# Fitting a nanobody to a PC4 domain

How do you grip a surface where greasy and charged side chains sit side by side? That is the problem posed by this site on a transcriptional coactivator p15 (PC4) C-terminal domain-containing protein from Pteriomorphia. Its strands and loops mix proline, valine and aromatic rings with arginines and glutamates, so a binder has to cover nonpolar surface without stranding a charge.

Our binder is a 113-residue nanobody. All structures and binding effects here are computed, not measured.

Target: MENARCNIELNNNRFVQAKEWKDQIRIDVREWELKDGKLIPTRKGISLSLNRWKLLTNSFDKLDQALAEQKDHSSHLGENVYSSVQARANCVNIRQYWLPPNETEVVPTRKGITLRPGEYAKLKDVV

Starting nanobody: DVQLQASGGGSVQAGGSLRLSCVASQNIFDGGLMGWYRQVPGSQRERVALIFESIIRYAGSVEGRFTISRDNAKNSIYLQMNNLKPEDSAVYYCRAWFFSDYWGQGTQVTVSS

The two are predicted to dock like this:
Amino acid sequence: MENARCNIELNNNRFVQAKEWKDQIRIDVREWELKDGKLIPTRKGISLSLNRWKLLTNSFDKLDQALAEQKDHSSHLGENVYSSVQARANCVNIRQYWLPPNETEVVPTRKGITLRPGEYAKLKDVV
Amino acid sequence: DVQLQASGGGSVQAGGSLRLSCVASQNIFDGGLMGWYRQVPGSQRERVALIFESIIRYAGSVEGRFTISRDNAKNSIYLQMNNLKPEDSAVYYCRAWFFSDYWGQGTQVTVSS
Repeated sequence: MENARCNIELNNNRFVQAKEWKDQIRIDVREWELKDGKLIPTRKGISLSLNRWKLLTNSFDKLDQALAEQKDHSSHLGENVYSSVQARANCVNIRQYWLPPNETEVVPTRKGITLRPGEYAKLKDVV
Repeated sequence: DVQLQASGGGSVQAGGSLRLSCVASQNIFDGGLMGWYRQVPGSQRERVALIFESIIRYAGSVEGRFTISRDNAKNSIYLQMNNLKPEDSAVYYCRAWFFSDYWGQGTQVTVSS
């Protein structure tokens, strides 16, 4: 956390951080765990280029509509990264997908985060 | 090494229901990608259902009739199959991706008209 240019709490030890890496700004959305009084990052998260971040923010209106209407939705953010709503679970998902051998459709990977509506609302306020 | 044990198959008349279970020998279902596949002799295995955390997907031919679920405490996934049709007859396999690709041994489902 100490090297973040911007660090915003979304609730439940989930944070949005703007970090510089190899002279580029990355937006990291990630779950952290409290261990012995110290927050440590977990593998549940995703690091977005500014371009991917821009595409995510452009999808907010559709994600909002999907939550309100209780309908599934998915927006492609490039490079097999998607923002989506699983209406059944009442959540927003930001996640990388991949195409397994002998499959015709991409499937989710562990590189991602599932946000509750309150956490998603706070993510939108970061803009 | 991970073992997947599928069970719950059997014979049922069209319109009936069955519930399949798949138990893993260790906890690979938390954060893992799992699914149910089926195969009729002479055909390729077909994905029936997929589950990853909140994300669930079904083949179009079973949507509305089949429900996949998981119980992390029991290291298990399930497939509830309702309104079964003769074309659902197949060997059903559970599958898990967790660093490697694991398959169960399969369980036979037979639906008579």

Numbering runs sequentially along each chain, with no antibody scheme. Mutations always belong to the binder, and each candidate is built from and compared with the reference, the best design so far.

## 1. L33->M and W97->K

With L33->M and W97->K, the binder is expected to bind less tightly. In CDR1, L33 rests against target V107 and P108, while W97 in CDR3 grazes target W98 and P100. Neither replacement finds a steady partner, and the binder's Y37 loses its hydrogen bond to target E103. Flexible chains may cover these nonpolar patches poorly.

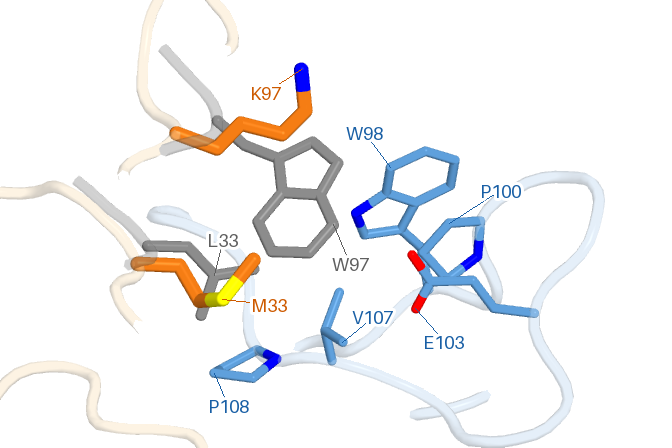
L33->M and W97->K near target W98, P100, V107 and P108, with old side chains gray, new ones orange and target residues blue. Here and below, any dashes link polar atoms that lie close in one sampled model; a bond that most other predictions lack is treated as absent in the text.

## 2. F52->V and R95->T

Combining F52->V and R95->T probably impairs binding. The F52 ring in CDR2 spans target R95, P108, T109 and R110, but valine reaches only R95 and P108. The binder's own R95, in CDR3, gives up its salt bridge to target E103. New contacts elsewhere in CDR2 apparently cannot compensate.

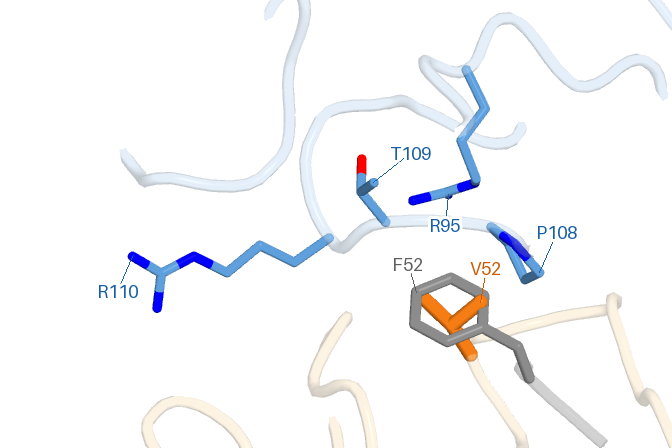
F52->V beside target R95, P108, T109 and R110.

## 3. G32->P and E53->T

Following G32->P and E53->T, this binder is predicted to bind far more weakly. No reliable binding pose emerges. Threonine lacks the charge that pairs E53 with target R95. G32 has no steady target contact, but proline could distort CDR1, so either mutation may be responsible.

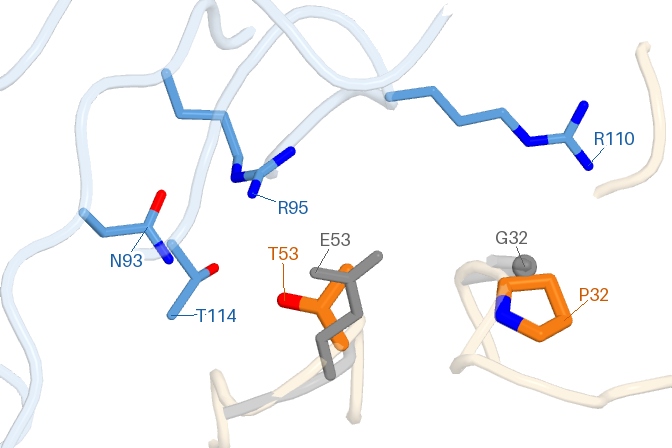
E53->T and G32->P overlaid on the reference pose, near target R95 and R110.

## 4. E53->Q and F99->I

Due to E53->Q and F99->I, the modelled interaction is undermined. Glutamine keeps glutamate's shape but cannot form its salt bridge to target R95. The nanobody also docks differently: where F99 brushed target R110, I99 meets target N11, R116 and E119. Those contacts reflect the relocation and say little about isoleucine at the original site.

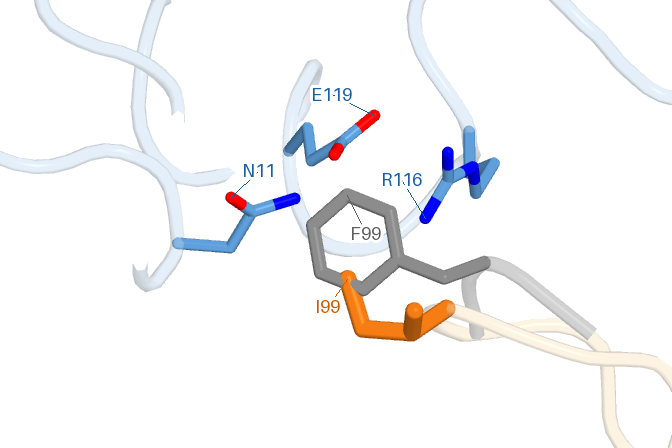
F99->I near target N11, R116 and E119, with the old binder overlaid on the new pose.

## 5. F98->Y and F99->Y

Introducing F98->Y and F99->Y greatly increases the predicted affinity. Both CDR3 phenylalanines only skim target R110. Y98 does the same, but Y99 lies against the arginine and hydrogen-bonds to it. Tyrosine offers a flat face and a hydroxyl, both good company for arginine. The contacts point to Y99, although neither mutation is tried alone. Both enter the reference.

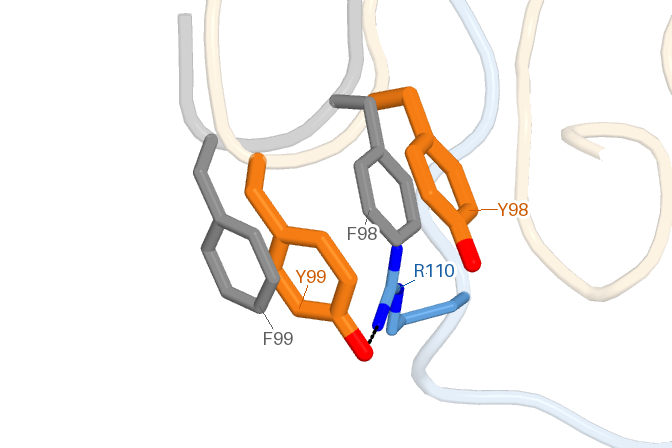
F98->Y and F99->Y beside target R110.

## 6. S54->V and R57->Y

Following S54->V and R57->Y, the target should be bound better than by the reference, according to the prediction. In CDR2, valine gives up serine's hydrogen bond to target Q86 but stays against it and adds target A89, a natural nonpolar partner. R57 hardly reached target Y97, whereas Y57 leans on and hydrogen-bonds to target E105. The binder's R47 loses its salt bridge to that glutamate. Both mutations carry forward.

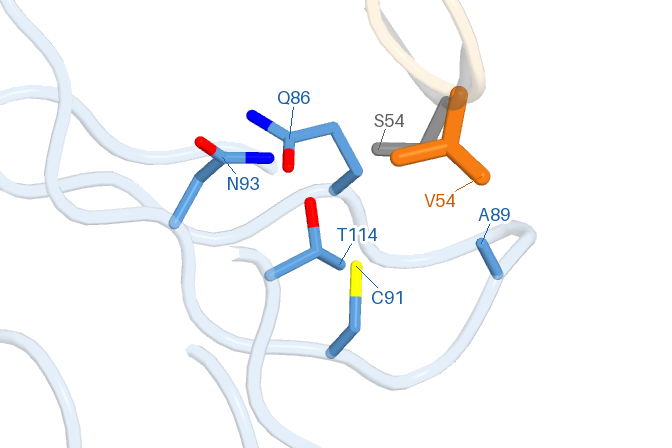
S54->V near target Q86, A89 and C91.

## 7. F52->W and Y99->W

With F52->W and Y99->W, the binder is expected to bind much less tightly. The complex has no dependable pose. Tryptophan may be too bulky for the spot F52 fills by target P108. It also removes the hydroxyl of Y99, which in the current reference sits against target R110 and hydrogen-bonds to target R43.

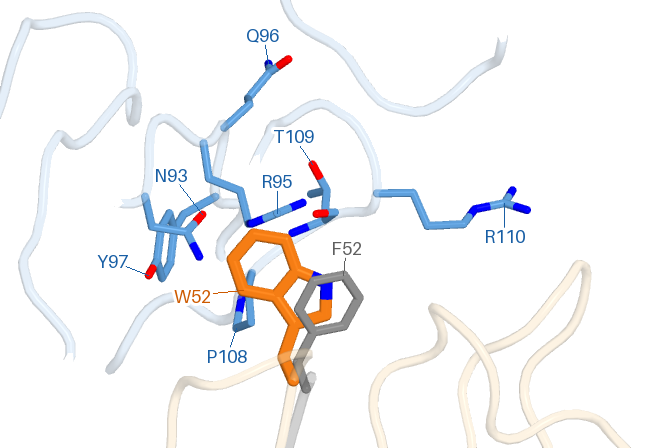
F52->W overlaid on the reference pose, among target R95, P108, T109 and R110.

## 8. F52->M and W97->P

The pair F52->M and W97->P probably impairs binding severely. Methionine keeps the ring's contacts with target R95, P108 and T109 but misses R110. W97, by now settled against target W98 and P100, becomes a proline that scarcely reaches W98. Losing both broad aromatic faces is a plausible cause, and proline may also bend CDR3.

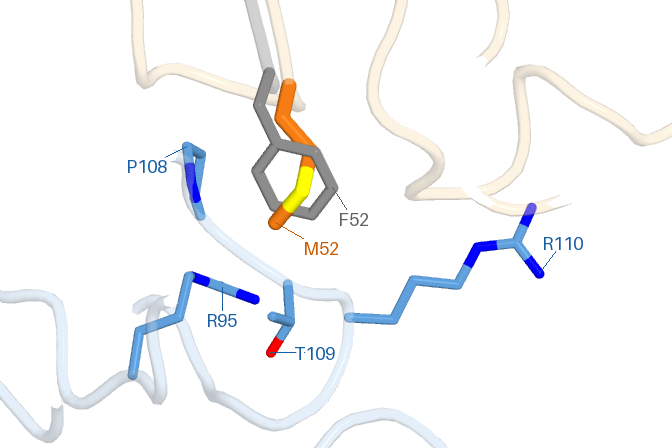
F52->M beside target R95, P108, T109 and R110.

## 9. L33->A and Y57->I

Following L33->A and Y57->I, this binder is predicted to bind more strongly. Yet alanine keeps only target P108, letting go of V107, and I57 has no steady partner. The binder also loses D30's salt bridge to target K44 and Y37's hold on target E103.

The gains lie nearby. Framework R47 regains its salt bridge to target E105 and hydrogen-bonds to the backbone of target V106, while the binder's L50 reaches target P108. Perhaps the smaller side chains let these neighbors settle in. This becomes the reference.

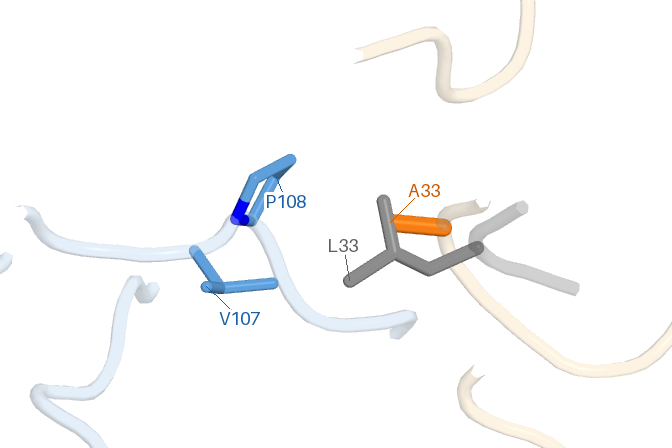
L33->A beside target V107 and P108.

## 10. L50->F and E53->P

Due to L50->F and E53->P, the modelled interaction is badly undermined. No trustworthy pose is found. L50 in CDR2 fits against target V107 and P108, where a ring might crowd it. Proline removes the salt bridge to target R95 and constrains the loop's backbone.

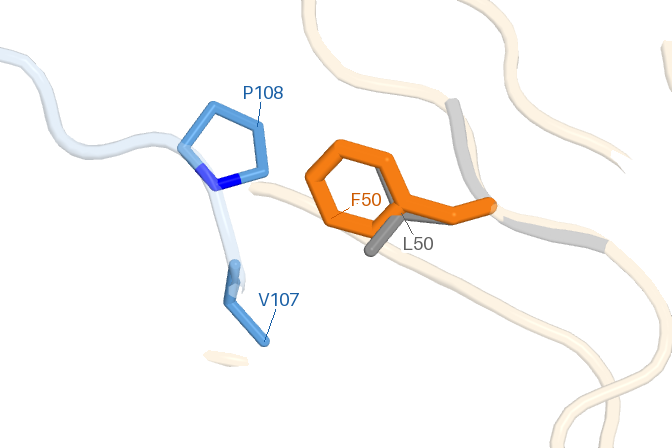
L50->F overlaid on the reference pose, beside target V107 and P108.

## 11. E53->A and V54->I

Introducing E53->A and V54->I sharply decreases the predicted affinity. Isoleucine adds target C91 to valine's contacts, but alanine cannot pair with target R95. The pose shifts, and the binder's I55 leaves target N93. A little extra nonpolar contact seems a poor exchange for that salt bridge.

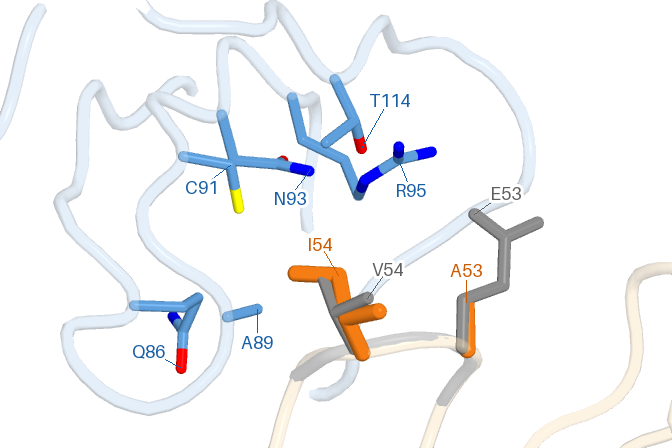
E53->A and V54->I near target Q86, A89, C91 and R95.

## 12. F52->L and I55->R

Following F52->L and I55->R, the target is expected to be bound far worse than by the reference. The pose is too uncertain to read. Leucine lacks the flat face of F52, and arginine puts a positive charge where I55 in CDR2 nestles against target Q86 and N93. Repulsion from nearby target R95 is one possibility.

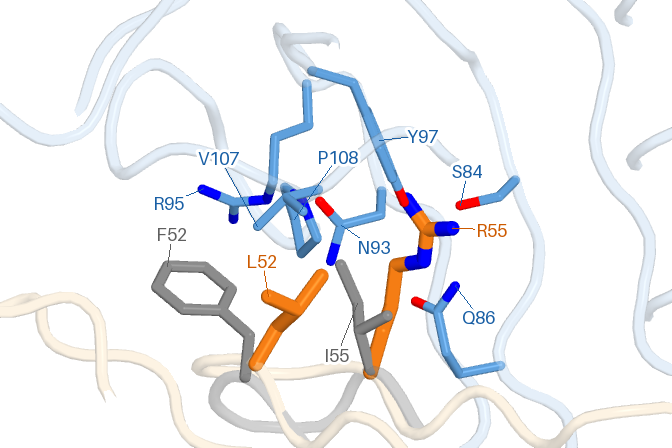
F52->L and I55->R overlaid on the reference pose, near target Q86, N93, R95 and P108.

## 13. F52->Y and I55->P

With F52->Y and I55->P, the binder is expected to bind far less tightly. Tyrosine retains target R95 and R110 but loses P108 and T109. Proline only brushes target Q86 and no longer reaches N93. It may reshape CDR2 and displace the ring, so the hydroxyl need not be at fault.

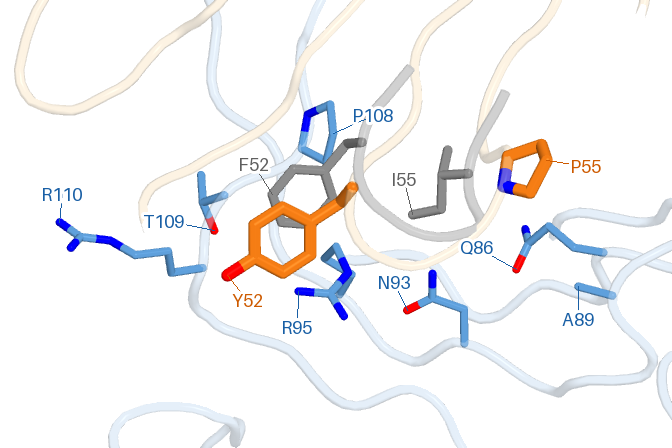
F52->Y and I55->P near target Q86, N93, R95, P108 and R110.

## 14. A33->Y and V54->H

Making A33->Y and V54->H probably weakens binding a great deal. Y33 touches target V107 instead of P108, and H54 adds target C91 to Q86 and A89. The binder's D30 and Y37 even recover their links to target K44 and E103. These contacts do not explain the result, though the larger side chains may fit awkwardly.

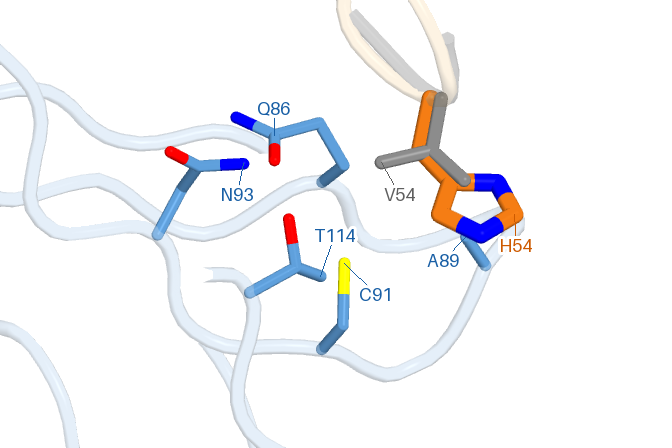
V54->H near target Q86, A89 and C91.

## 15. F52->Y and R95->N

Following F52->Y and R95->N, this binder is predicted to bind much more weakly. Here tyrosine keeps all of phenylalanine's partners, while the short, neutral N95 loses the salt bridge to target E103. The binder's W97 picks up contact with that glutamate but cannot balance its charge. The lost bridge is the likelier cause, although a cost from the hydroxyl remains possible.

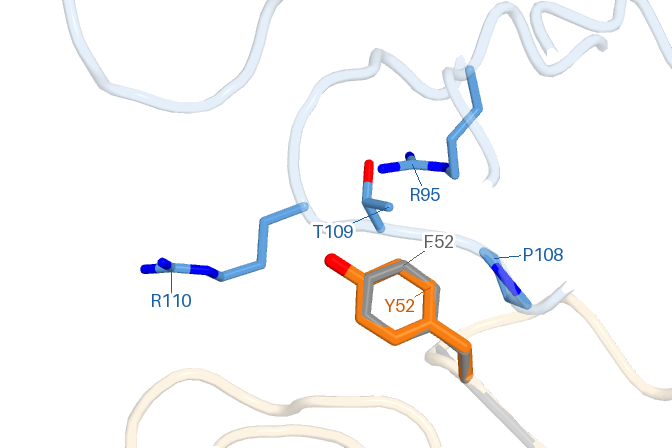
F52->Y beside target R95, P108, T109 and R110.

## 16. D30->Y and F52->T

Due to D30->Y and F52->T, the modelled interaction is seriously undermined. No convincing pose remains. D30 in CDR1 sits at the fringe, just reaching target R110, whereas F52 is central. Small, polar threonine is unlikely to cover the same stretch from target P108 to R110.

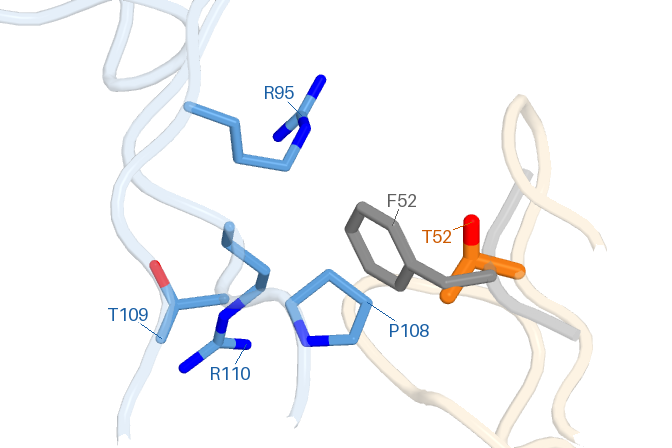
F52->T overlaid on the reference pose, near target R95, P108, T109 and R110.

## 17. F52->N and W97->P

Introducing F52->N and W97->P greatly decreases the predicted affinity. The nanobody adopts another pose, with N52 hydrogen-bonding to the backbone of target P108. Of W97's partners, target W98, P100 and V107, proline keeps only W98. The new hydrogen bond apparently cannot replace the surface those rings covered.

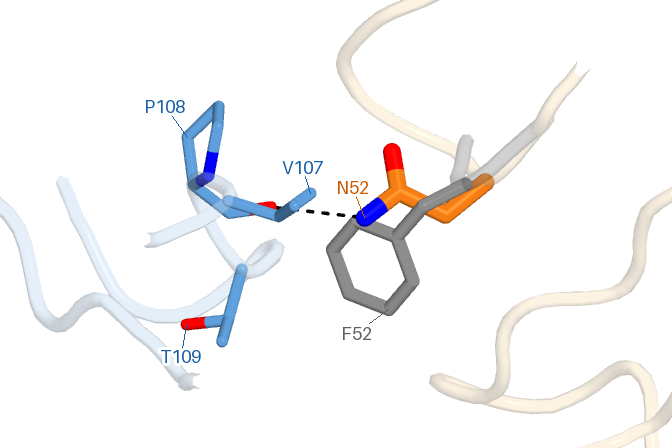
F52->N near target V107, P108 and T109, with the old binder overlaid on the new pose.

## 18. G31->D and A33->Y

Following G31->D and A33->Y, the target is predicted to be bound far worse than by the reference. In CDR1, D31 turns glycine's glancing contact with target R110 into a salt bridge, while Y33 again swaps target P108 for V107. Both candidates carrying Y33 fare badly, which suggests limited room there, though losing glycine's flexibility could also matter.

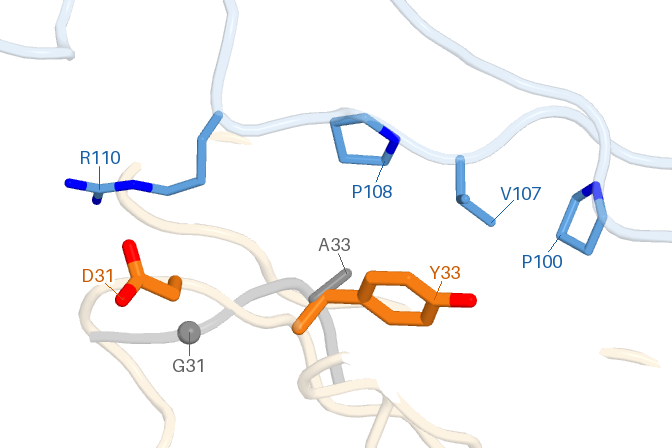
G31->D and A33->Y near target V107, P108 and R110.

## What this target wants

The best design is candidate 9, predicted to bind far better than the start, with a confidently modelled interface. Its net mutations are L33->A, S54->V, R57->I, F98->Y and F99->Y.

Final nanobody: DVQLQASGGGSVQAGGSLRLSCVASQNIFDGGAMGWYRQVPGSQRERVALIFEVIIIYAGSVEGRFTISRDNAKNSIYLQMNNLKPEDSAVYYCRAWYYSDYWGQGTQVTVSS

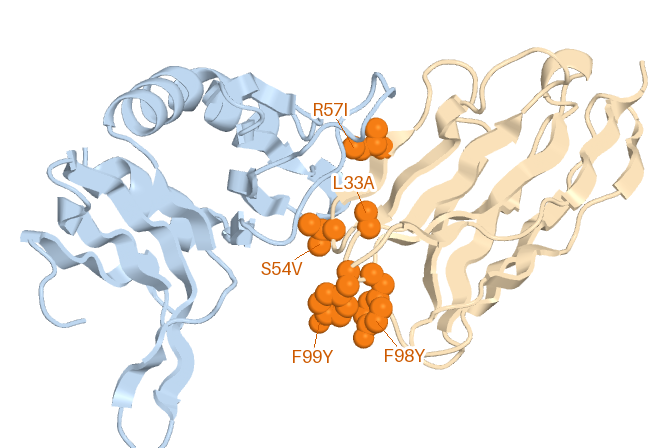
The final complex, with the target pale blue, the binder pale orange and the mutated side chains as orange spheres.

Mutations come in pairs throughout, so preferences at single positions are inferences. The predictions favor a nonpolar center around target V107 and P108, covered by the binder's small A33, aliphatic L50 and aromatic F52. They also favor W97 against target W98 and P100, tyrosine at 99 against target R110, and modest branched side chains, V54 and I55, beside target Q86.

Around that center, they favor matched charges: binder E53 with target R95, binder R95 with target E103, and binder R47 with target E105. Position 57 seems to need no direct contact.

The predictions argue against replacing F52, neutralizing binder positions 53 or 95, adding bulk at 33, or putting proline into the binding loops at the positions tried. They favor preserving this fit over chasing an extra contact at its edge.